# A nanobody against a fungal bis(5'-nucleosyl)-tetraphosphatase

The target is an asymmetrical bis(5'-nucleosyl)-tetraphosphatase from a fungus of the Dikarya. The site combines helical surface, bearing aromatic and charged side chains, with neighboring loops. The binder is a 124-residue nanobody.

Target sequence: MPKQLYFSKFPVGSQVFYRTKLSAAFVNLKPILPGHVLVIPQRAVPRLKDLTPSELTDLFTSVRKVQQVIEKVFSASASNIGIQDGVDAGQTVPHVHVHIIPRKKADFSENDLVYSELEKNEGNLASLYLTGNERYAGDERPPTSMRQAIPKDEDRKPRTLEEMEKEAQWLKGYFSEEQEKE

Starting nanobody: QVQLQESGGGLVQAGESLRLSCAASGGTSSIALMGWFRQAPGKEREFVASIYVFGSTTYAMDFVKGRFTISRDNSKNTLYLQMNSLKPEDTAVYYCAASRTYGYVDRAEYYDYWGQGTQVTVSS

This is the structural model for those sequences.
Amino acid sequence: MPKQLYFSKFPVGSQVFYRTKLSAAFVNLKPILPGHVLVIPQRAVPRLKDLTPSELTDLFTSVRKVQQVIEKVFSASASNIGIQDGVDAGQTVPHVHVHIIPRKKADFSENDLVYSELEKNEGNLASLYLTGNERYAGDERPPTSMRQAIPKDEDRKPRTLEEMEKEAQWLKGYFSEEQEKE
Amino acid sequence: QVQLQESGGGLVQAGESLRLSCAASGGTSSIALMGWFRQAPGKEREFVASIYVFGSTTYAMDFVKGRFTISRDNSKNTLYLQMNSLKPEDTAVYYCAASRTYGYVDRAEYYDYWGQGTQVTVSS
Repeated sequence: MPKQLYFSKFPVGSQVFYRTKLSAAFVNLKPILPGHVLVIPQRAVPRLKDLTPSELTDLFTSVRKVQQVIEKVFSASASNIGIQDGVDAGQTVPHVHVHIIPRKKADFSENDLVYSELEKNEGNLASLYLTGNERYAGDERPPTSMRQAIPKDEDRKPRTLEEMEKEAQWLKGYFSEEQEKE
Repeated sequence: QVQLQESGGGLVQAGESLRLSCAASGGTSSIALMGWFRQAPGKEREFVASIYVFGSTTYAMDFVKGRFTISRDNSKNTLYLQMNSLKPEDTAVYYCAASRTYGYVDRAEYYDYWGQGTQVTVSS
């Protein structure tokens, strides 16, 4: 039976779609793009330097595995993989976490816009979880043009627990499929 | 097999509204993307709007922005297209489509399942 997973002090077990003995991956509360997920060590330590060699190896092996599945499922040709390691790099949740953001040609009007959006996402991450939970269950949103810039962080809404749980369940199936193909 | 059934089409006068529905059944938990395409006589099938089912993210072409609203009732696995301020240029067969993956939202070849279509006719 899987134990409750924590991201720092925040329970995220219903968001988890991939888990090893030392690491886990979960869907994002406020993704920048569809498929924006997080990979964490299960032990809540704030910095990469605090990980044991085994934890570090498992974390980045997990990042690679998750990236491969996410790129397949989201039809992506590339990924941004990023870590804000430390407060002065913009970390707001004191628990090592690796962002995976699948990318396609022209998903931003300019390639570099993802970096400013990631900075905003990371900067608000702690407050989203502190205030978070079931509050944004909108049944529709204004349409986004295929050629417009992605909505600003302040115009995006956090997802509900139900939305995240369903996405996690959907993604989880692709890891089982990958295992069976071997 | 996933099945999609459209309804709500018909004949209306310019300026009026219609609401299209698409009921999804059969293995719908595997669907990540749902959308609407349309095809006017003599034209290629054209993307209208779509929705990512796990977060209500929507996409729409500029020519319908502000007039059409896509939405989904998660409890009924039903997709809607609210079409307001209809114009004769909106006359087409409207198709519901769904995909198991999140591919290119505006490319019909990335959608795995299709309905049979519902006719919308807008007279001047």

All structures and binding effects here are computed, and nothing has been measured. Numbering runs sequentially along each chain, without an antibody scheme. Every mutation is in the nanobody, and each mutant is built from and compared with the baseline, the best design so far.

## 1. Position 58

Thr58 to Asn, in CDR2, is predicted to destabilize the complex severely. The threonine hydrogen-bonds to the backbone of target Pro142. Asparagine could in principle do likewise, but the mutant cannot be placed reliably, so the cause is unclear.

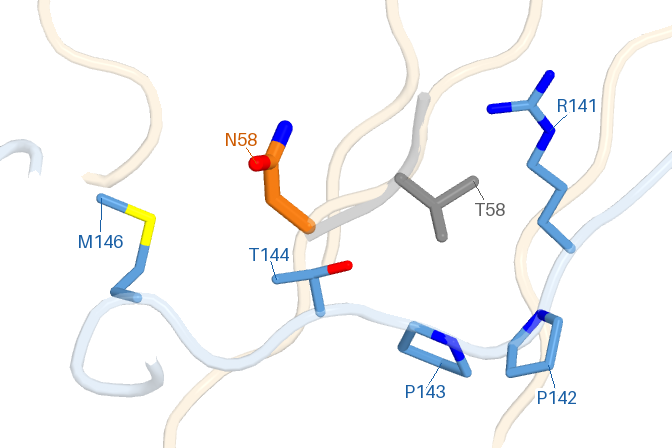
Thr58 to Asn, overlaid on the earlier pose near target Pro142 and Thr144, with the old side chain gray, the new one orange and target residues blue. Dashes in these pictures mark polar contacts in a single prediction; the text goes by what most predictions agree on, which may be fewer bonds.

## 2. Positions 55 and 103

With Gly55 to Ser in CDR2 and Gly103 to Glu in CDR3, predicted affinity falls sharply. Gly55 skims target Arg141, Arg159 and Glu163, while the Gly103 backbone hydrogen-bonds to target Lys104. No trustworthy pose emerges. Either site may need glycine's small size or flexibility.

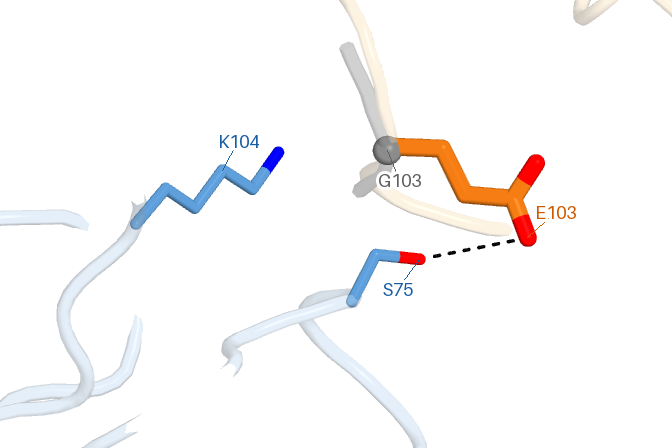
Gly103 to Glu, with target Ser75 and Lys104.

## 3. Position 52

Tyr52 to Arg, in CDR2, brings a steep fall in predicted affinity. The tyrosine rests against target Phe74 and Glu167 and hydrogen-bonds to the latter. Arginine might seem a natural partner for that glutamate, yet the model finds no convincing pose, suggesting that charge cannot replace the ring.

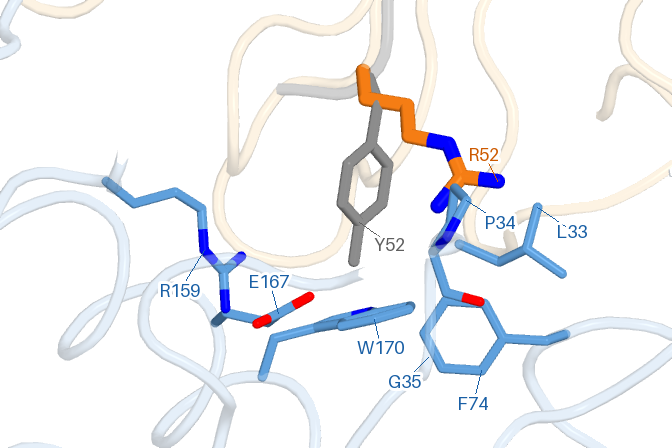
Tyr52 to Arg, overlaid on the earlier pose near target Phe74, Glu167 and Trp170.

## 4. Positions 57 and 58

Thr57 to Trp with Thr58 to Leu, both in CDR2, is predicted to stabilize the complex. Thr57 only grazes target Arg141, whereas the indole lies against target Pro31, Leu33 and Pro34, a nonpolar patch suited to a broad ring. Position 58 trades its bond to target Pro142 for a main-chain hydrogen bond with target Thr144. This mutant becomes the baseline, though the pair alone cannot show which mutation matters.

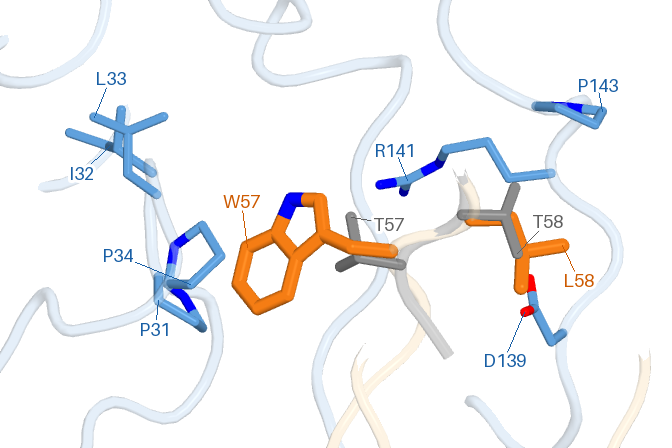
Thr57 to Trp and Thr58 to Leu, with target Pro31, Leu33, Pro34 and Pro143.

## 5. Position 30

Ser30 to Met, in CDR1, leaves predicted affinity essentially unchanged. Both side chains merely brush target Trp170, so the longer, greasier one finds no useful packing. Serine stays.

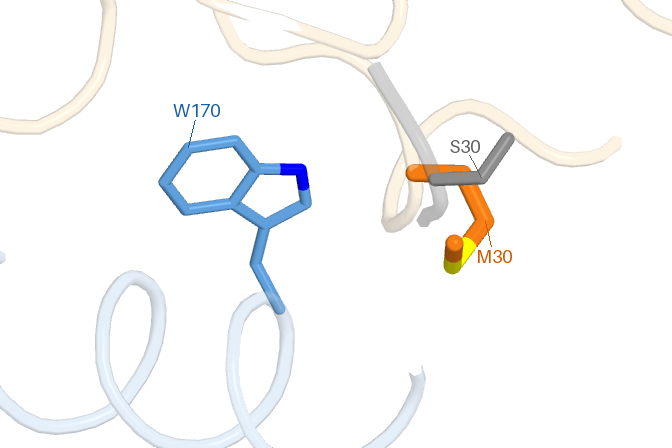
Ser30 to Met, beside target Trp170.

## 6. Position 103

Predicted affinity falls with Gly103 to Gln. The backbone bond to target Lys104 survives, and glutamine adds contact with target Ser75. The contacts thus do not explain the loss; perhaps the loop needs a conformation that comes most easily to glycine.

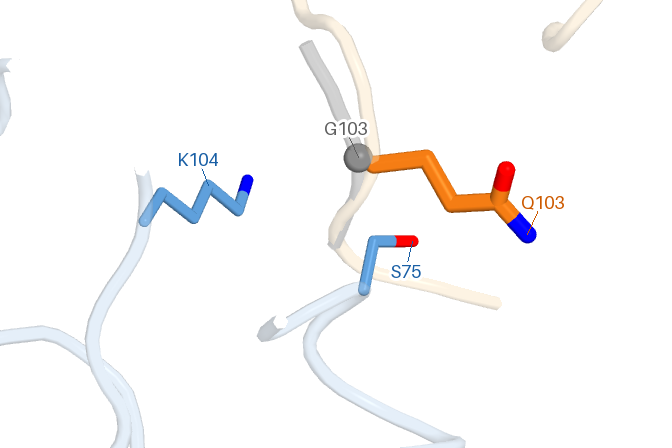
Gly103 to Gln, with target Ser75 and Lys104.

## 7. Position 57

Trp57 to Thr, with Leu58 left in place, is predicted to destabilize the complex. Threonine gives up the packing against target Pro31, Leu33 and Pro34 and makes no lasting contact instead. This reversion isolates a contribution from the tryptophan, which is retained.

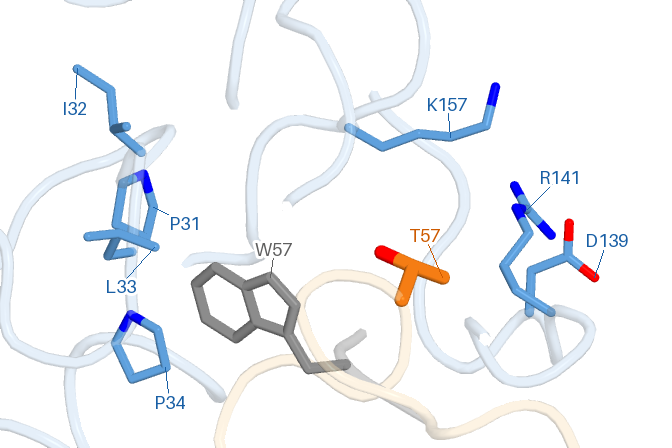
Trp57 to Thr, with target Pro31, Leu33 and Pro34.

## 8. Positions 52 and 101

Combining Tyr52 to Val with Thr101 to Val, in CDR3, is predicted to destabilize the complex greatly. In the baseline, Tyr52 engages target Phe74 and Glu167, and Thr101 leans on target Val73. The mutant has no dependable pose. Losing the tyrosine's ring and hydroxyl is a plausible cause, but the two mutations cannot be separated.

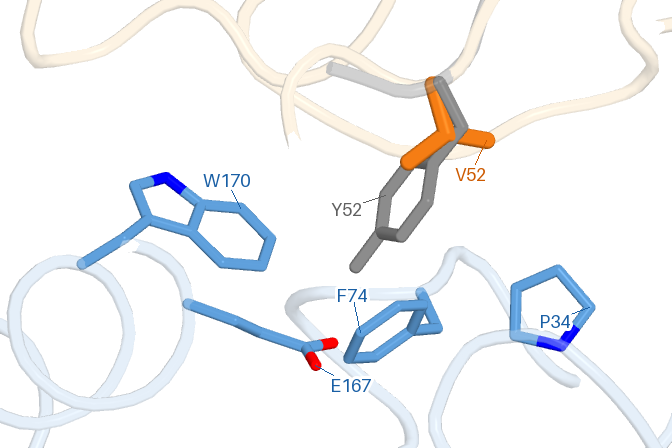
Tyr52 to Val, with target Phe74, Glu167 and Trp170.

## 9. Position 29

Ser29 to Asn, in CDR1, makes no appreciable difference to predicted affinity. One small polar residue replaces another at the rim, each only glancing off target Trp170. The baseline stands.

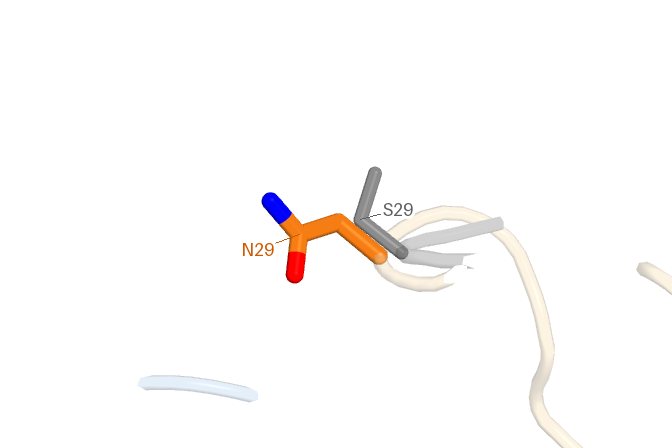
Ser29 to Asn, with no target residue near enough to be drawn.

## 10. Position 52

For Tyr52 to Thr, predicted affinity falls a long way. Threonine has a hydroxyl but apparently lacks the reach, and the contacts with target Phe74 and Glu167 disappear. Binder Tyr102 picks up contact with target Trp170 without making up the loss. Together, the substitutions at 52 suggest a need for both the ring and its distant hydroxyl.

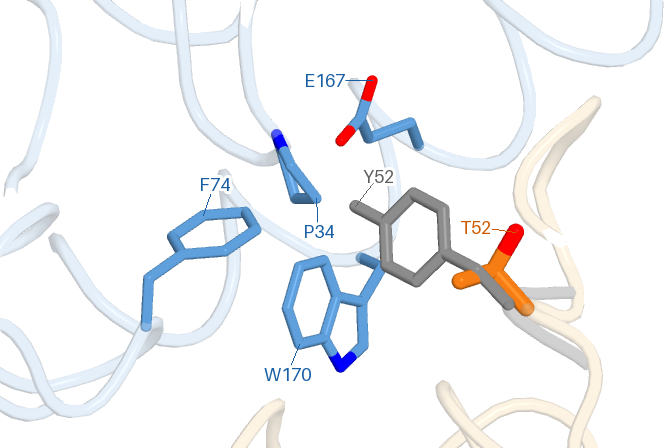
Tyr52 to Thr, with target Phe74, Glu167 and Trp170.

## 11. Position 56

Ser56 to Arg, in CDR2, is predicted to be about neutral. Serine has no persistent partner, while arginine forms a salt bridge with target Glu163. The cost of desolvating the charges and ordering a long side chain may cancel the benefit. Arginine is not carried forward.

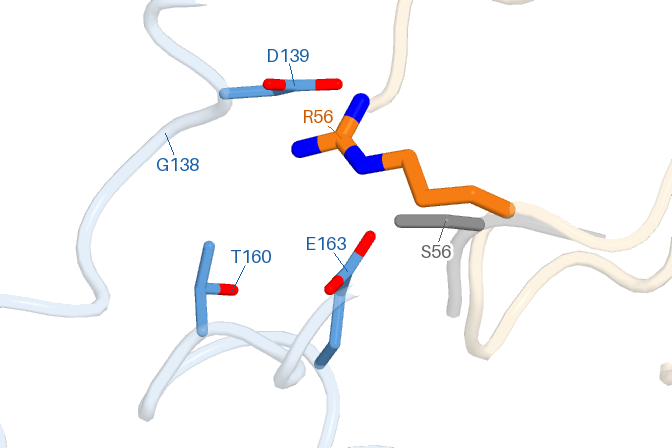
Ser56 to Arg, with target Asp139 and Glu163.

## 12. Position 58

Predicted affinity holds steady with Leu58 to Val. Valine keeps the main-chain bond with target Thr144, adds further hydrogen bonding there and touches target Pro143. Binder Ala60, in the framework, also gains a main-chain bond with that threonine. The extra contacts bring no evident benefit, so leucine remains.

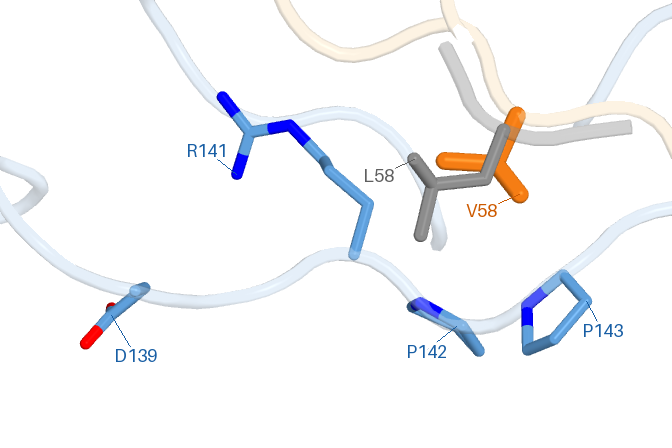
Leu58 to Val, with target Arg141, Pro142 and Pro143.

## 13. Position 102

Tyr102 to His, in CDR3, is predicted to stabilize the complex. Histidine preserves the packing against target Pro34 and Phe74 and the main-chain bond with target Val73, though a backbone bond to target Ser75 goes. Meanwhile, binder Tyr52 gains contact with target Trp170, and binder Tyr104 with target Ser75. The smaller ring may let its neighbors settle closer. This is the new baseline.

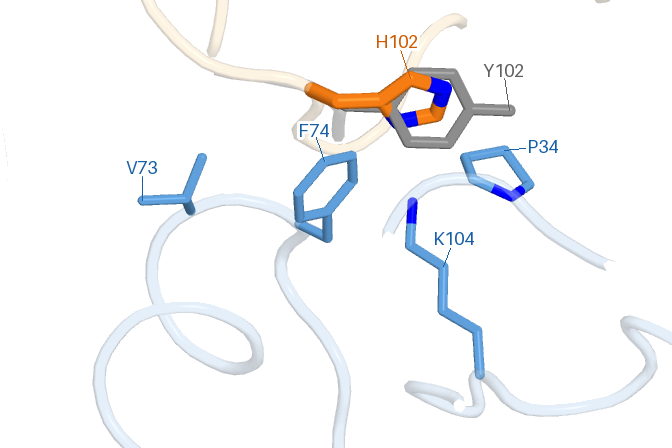
Tyr102 to His, with target Pro34, Val73 and Phe74.

## 14. Positions 59 and 103

Tyr59 to Phe, in CDR2, together with Gly103 to Asp makes predicted affinity fall steeply. The faint contact at 59 shifts from target Pro34 to target Met146. Aspartate keeps the backbone bond to target Lys104, and both touches and hydrogen-bonds to target Ser75. However, binder Tyr52 loses target Trp170, and binder Tyr104 loses target Ser75. A side chain at 103 may disturb the loop, although Phe59 could share responsibility.

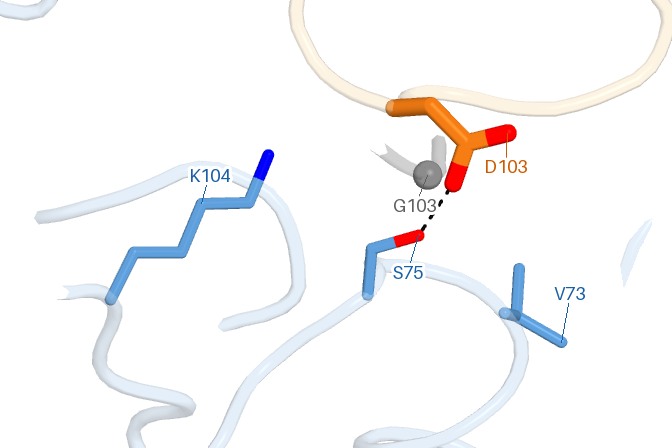
Gly103 to Asp, with target Val73, Ser75 and Lys104.

## 15. Positions 29 and 59

The mutant carrying Ser29 to Arg and Tyr59 to Leu is predicted to be strongly destabilized. Arg29, like serine, hardly reaches target Trp170. Leu59 exchanges a light touch on target Pro34 for packing against target Ala149. Binder His102 gains a backbone bond to target Lys104, but binder Tyr52 again loses target Trp170. The peripheral position of 29 makes Leu59 the likelier cause, though neither is tested alone.

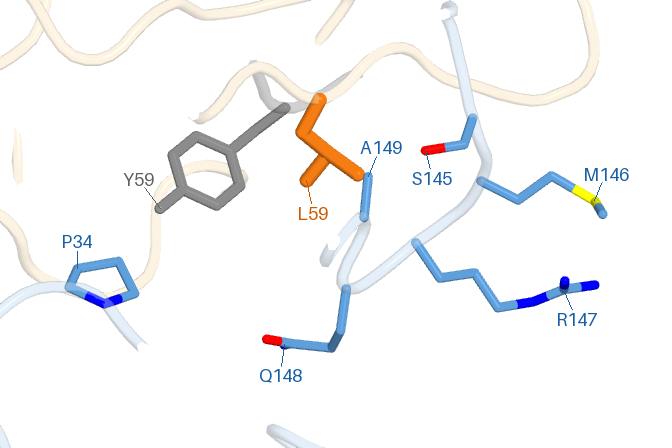
Tyr59 to Leu, with target Pro34, Met146 and Ala149.

## 16. Positions 54 and 104

Phe54 to Ile in CDR2, paired with Tyr104 to Glu in CDR3, is predicted to destabilize the complex markedly. Phe54 lies against target Lys166, Glu167 and Trp170, its backbone bonded to target Arg159, while Tyr104 covers target Ser75. Without these rings the pose is uncertain, and the loss cannot be assigned to either one.

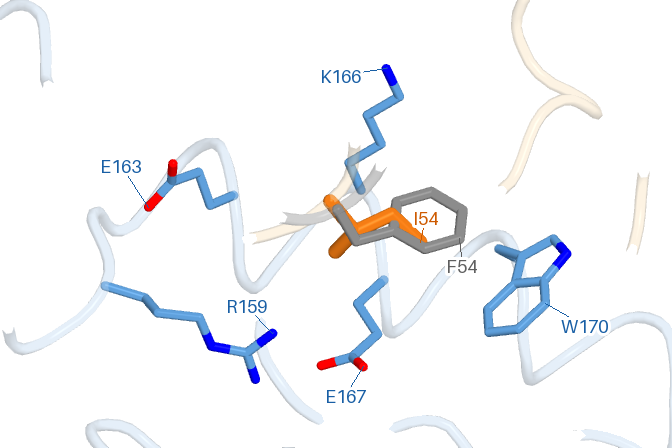
Phe54 to Ile, with target Arg159, Lys166, Glu167 and Trp170.

## The final design

The best design is mutant 13, carrying Thr57 to Trp, Thr58 to Leu and Tyr102 to His. Its predicted affinity is far above that of the starting nanobody, and its interface is modelled with confidence.

Final nanobody: QVQLQESGGGLVQAGESLRLSCAASGGTSSIALMGWFRQAPGKEREFVASIYVFGSWLYAMDFVKGRFTISRDNSKNTLYLQMNSLKPEDTAVYYCAASRTHGYVDRAEYYDYWGQGTQVTVSS

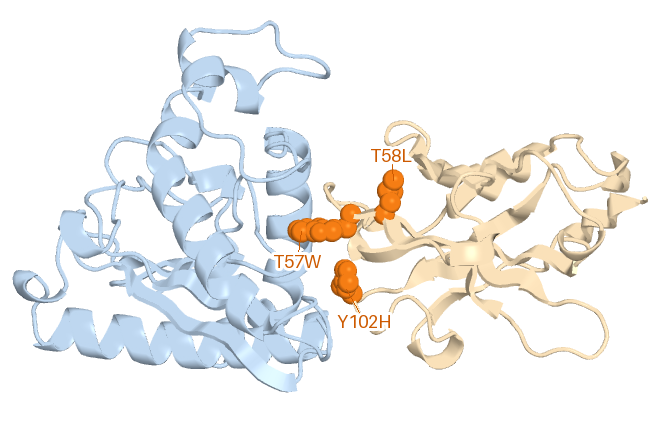
The final complex, with the target pale blue, the nanobody pale orange and the side chains changed from the start as orange spheres.

## What this target wants

The predictions favor aromatic rings against the target's helices and proline-containing loop. In CDR2, Tyr52 meets target Phe74, Glu167 and Trp170, and its ring and hydroxyl appear hard to replace. Phe54 covers the same helix as Glu167, though it is never changed alone. Trp57 supplies a broad face for target Pro31, Leu33 and Pro34, also reaching target Arg156. Beside it, leucine and valine serve about equally at 58.

In CDR3, the models prefer the compact ring of His102 against target Pro34 and Phe74, followed by Gly103, whose backbone bonds to target Lys104. Tyr104 rests on target Ser75, and the Arg100 backbone bonds to target Trp170 and Tyr174. From CDR1, Ala32 also contacts that tryptophan.

The predictions argue against replacing Tyr52, shrinking Trp57, putting asparagine at 58 or adding a side chain at 103. Changes to Phe54, Gly55, Tyr59, Thr101 and Tyr104 deserve caution, although the evidence comes only from paired mutations. The single substitutions tried at 29, 30 and 56 offer no predicted gain, even when one adds a salt bridge.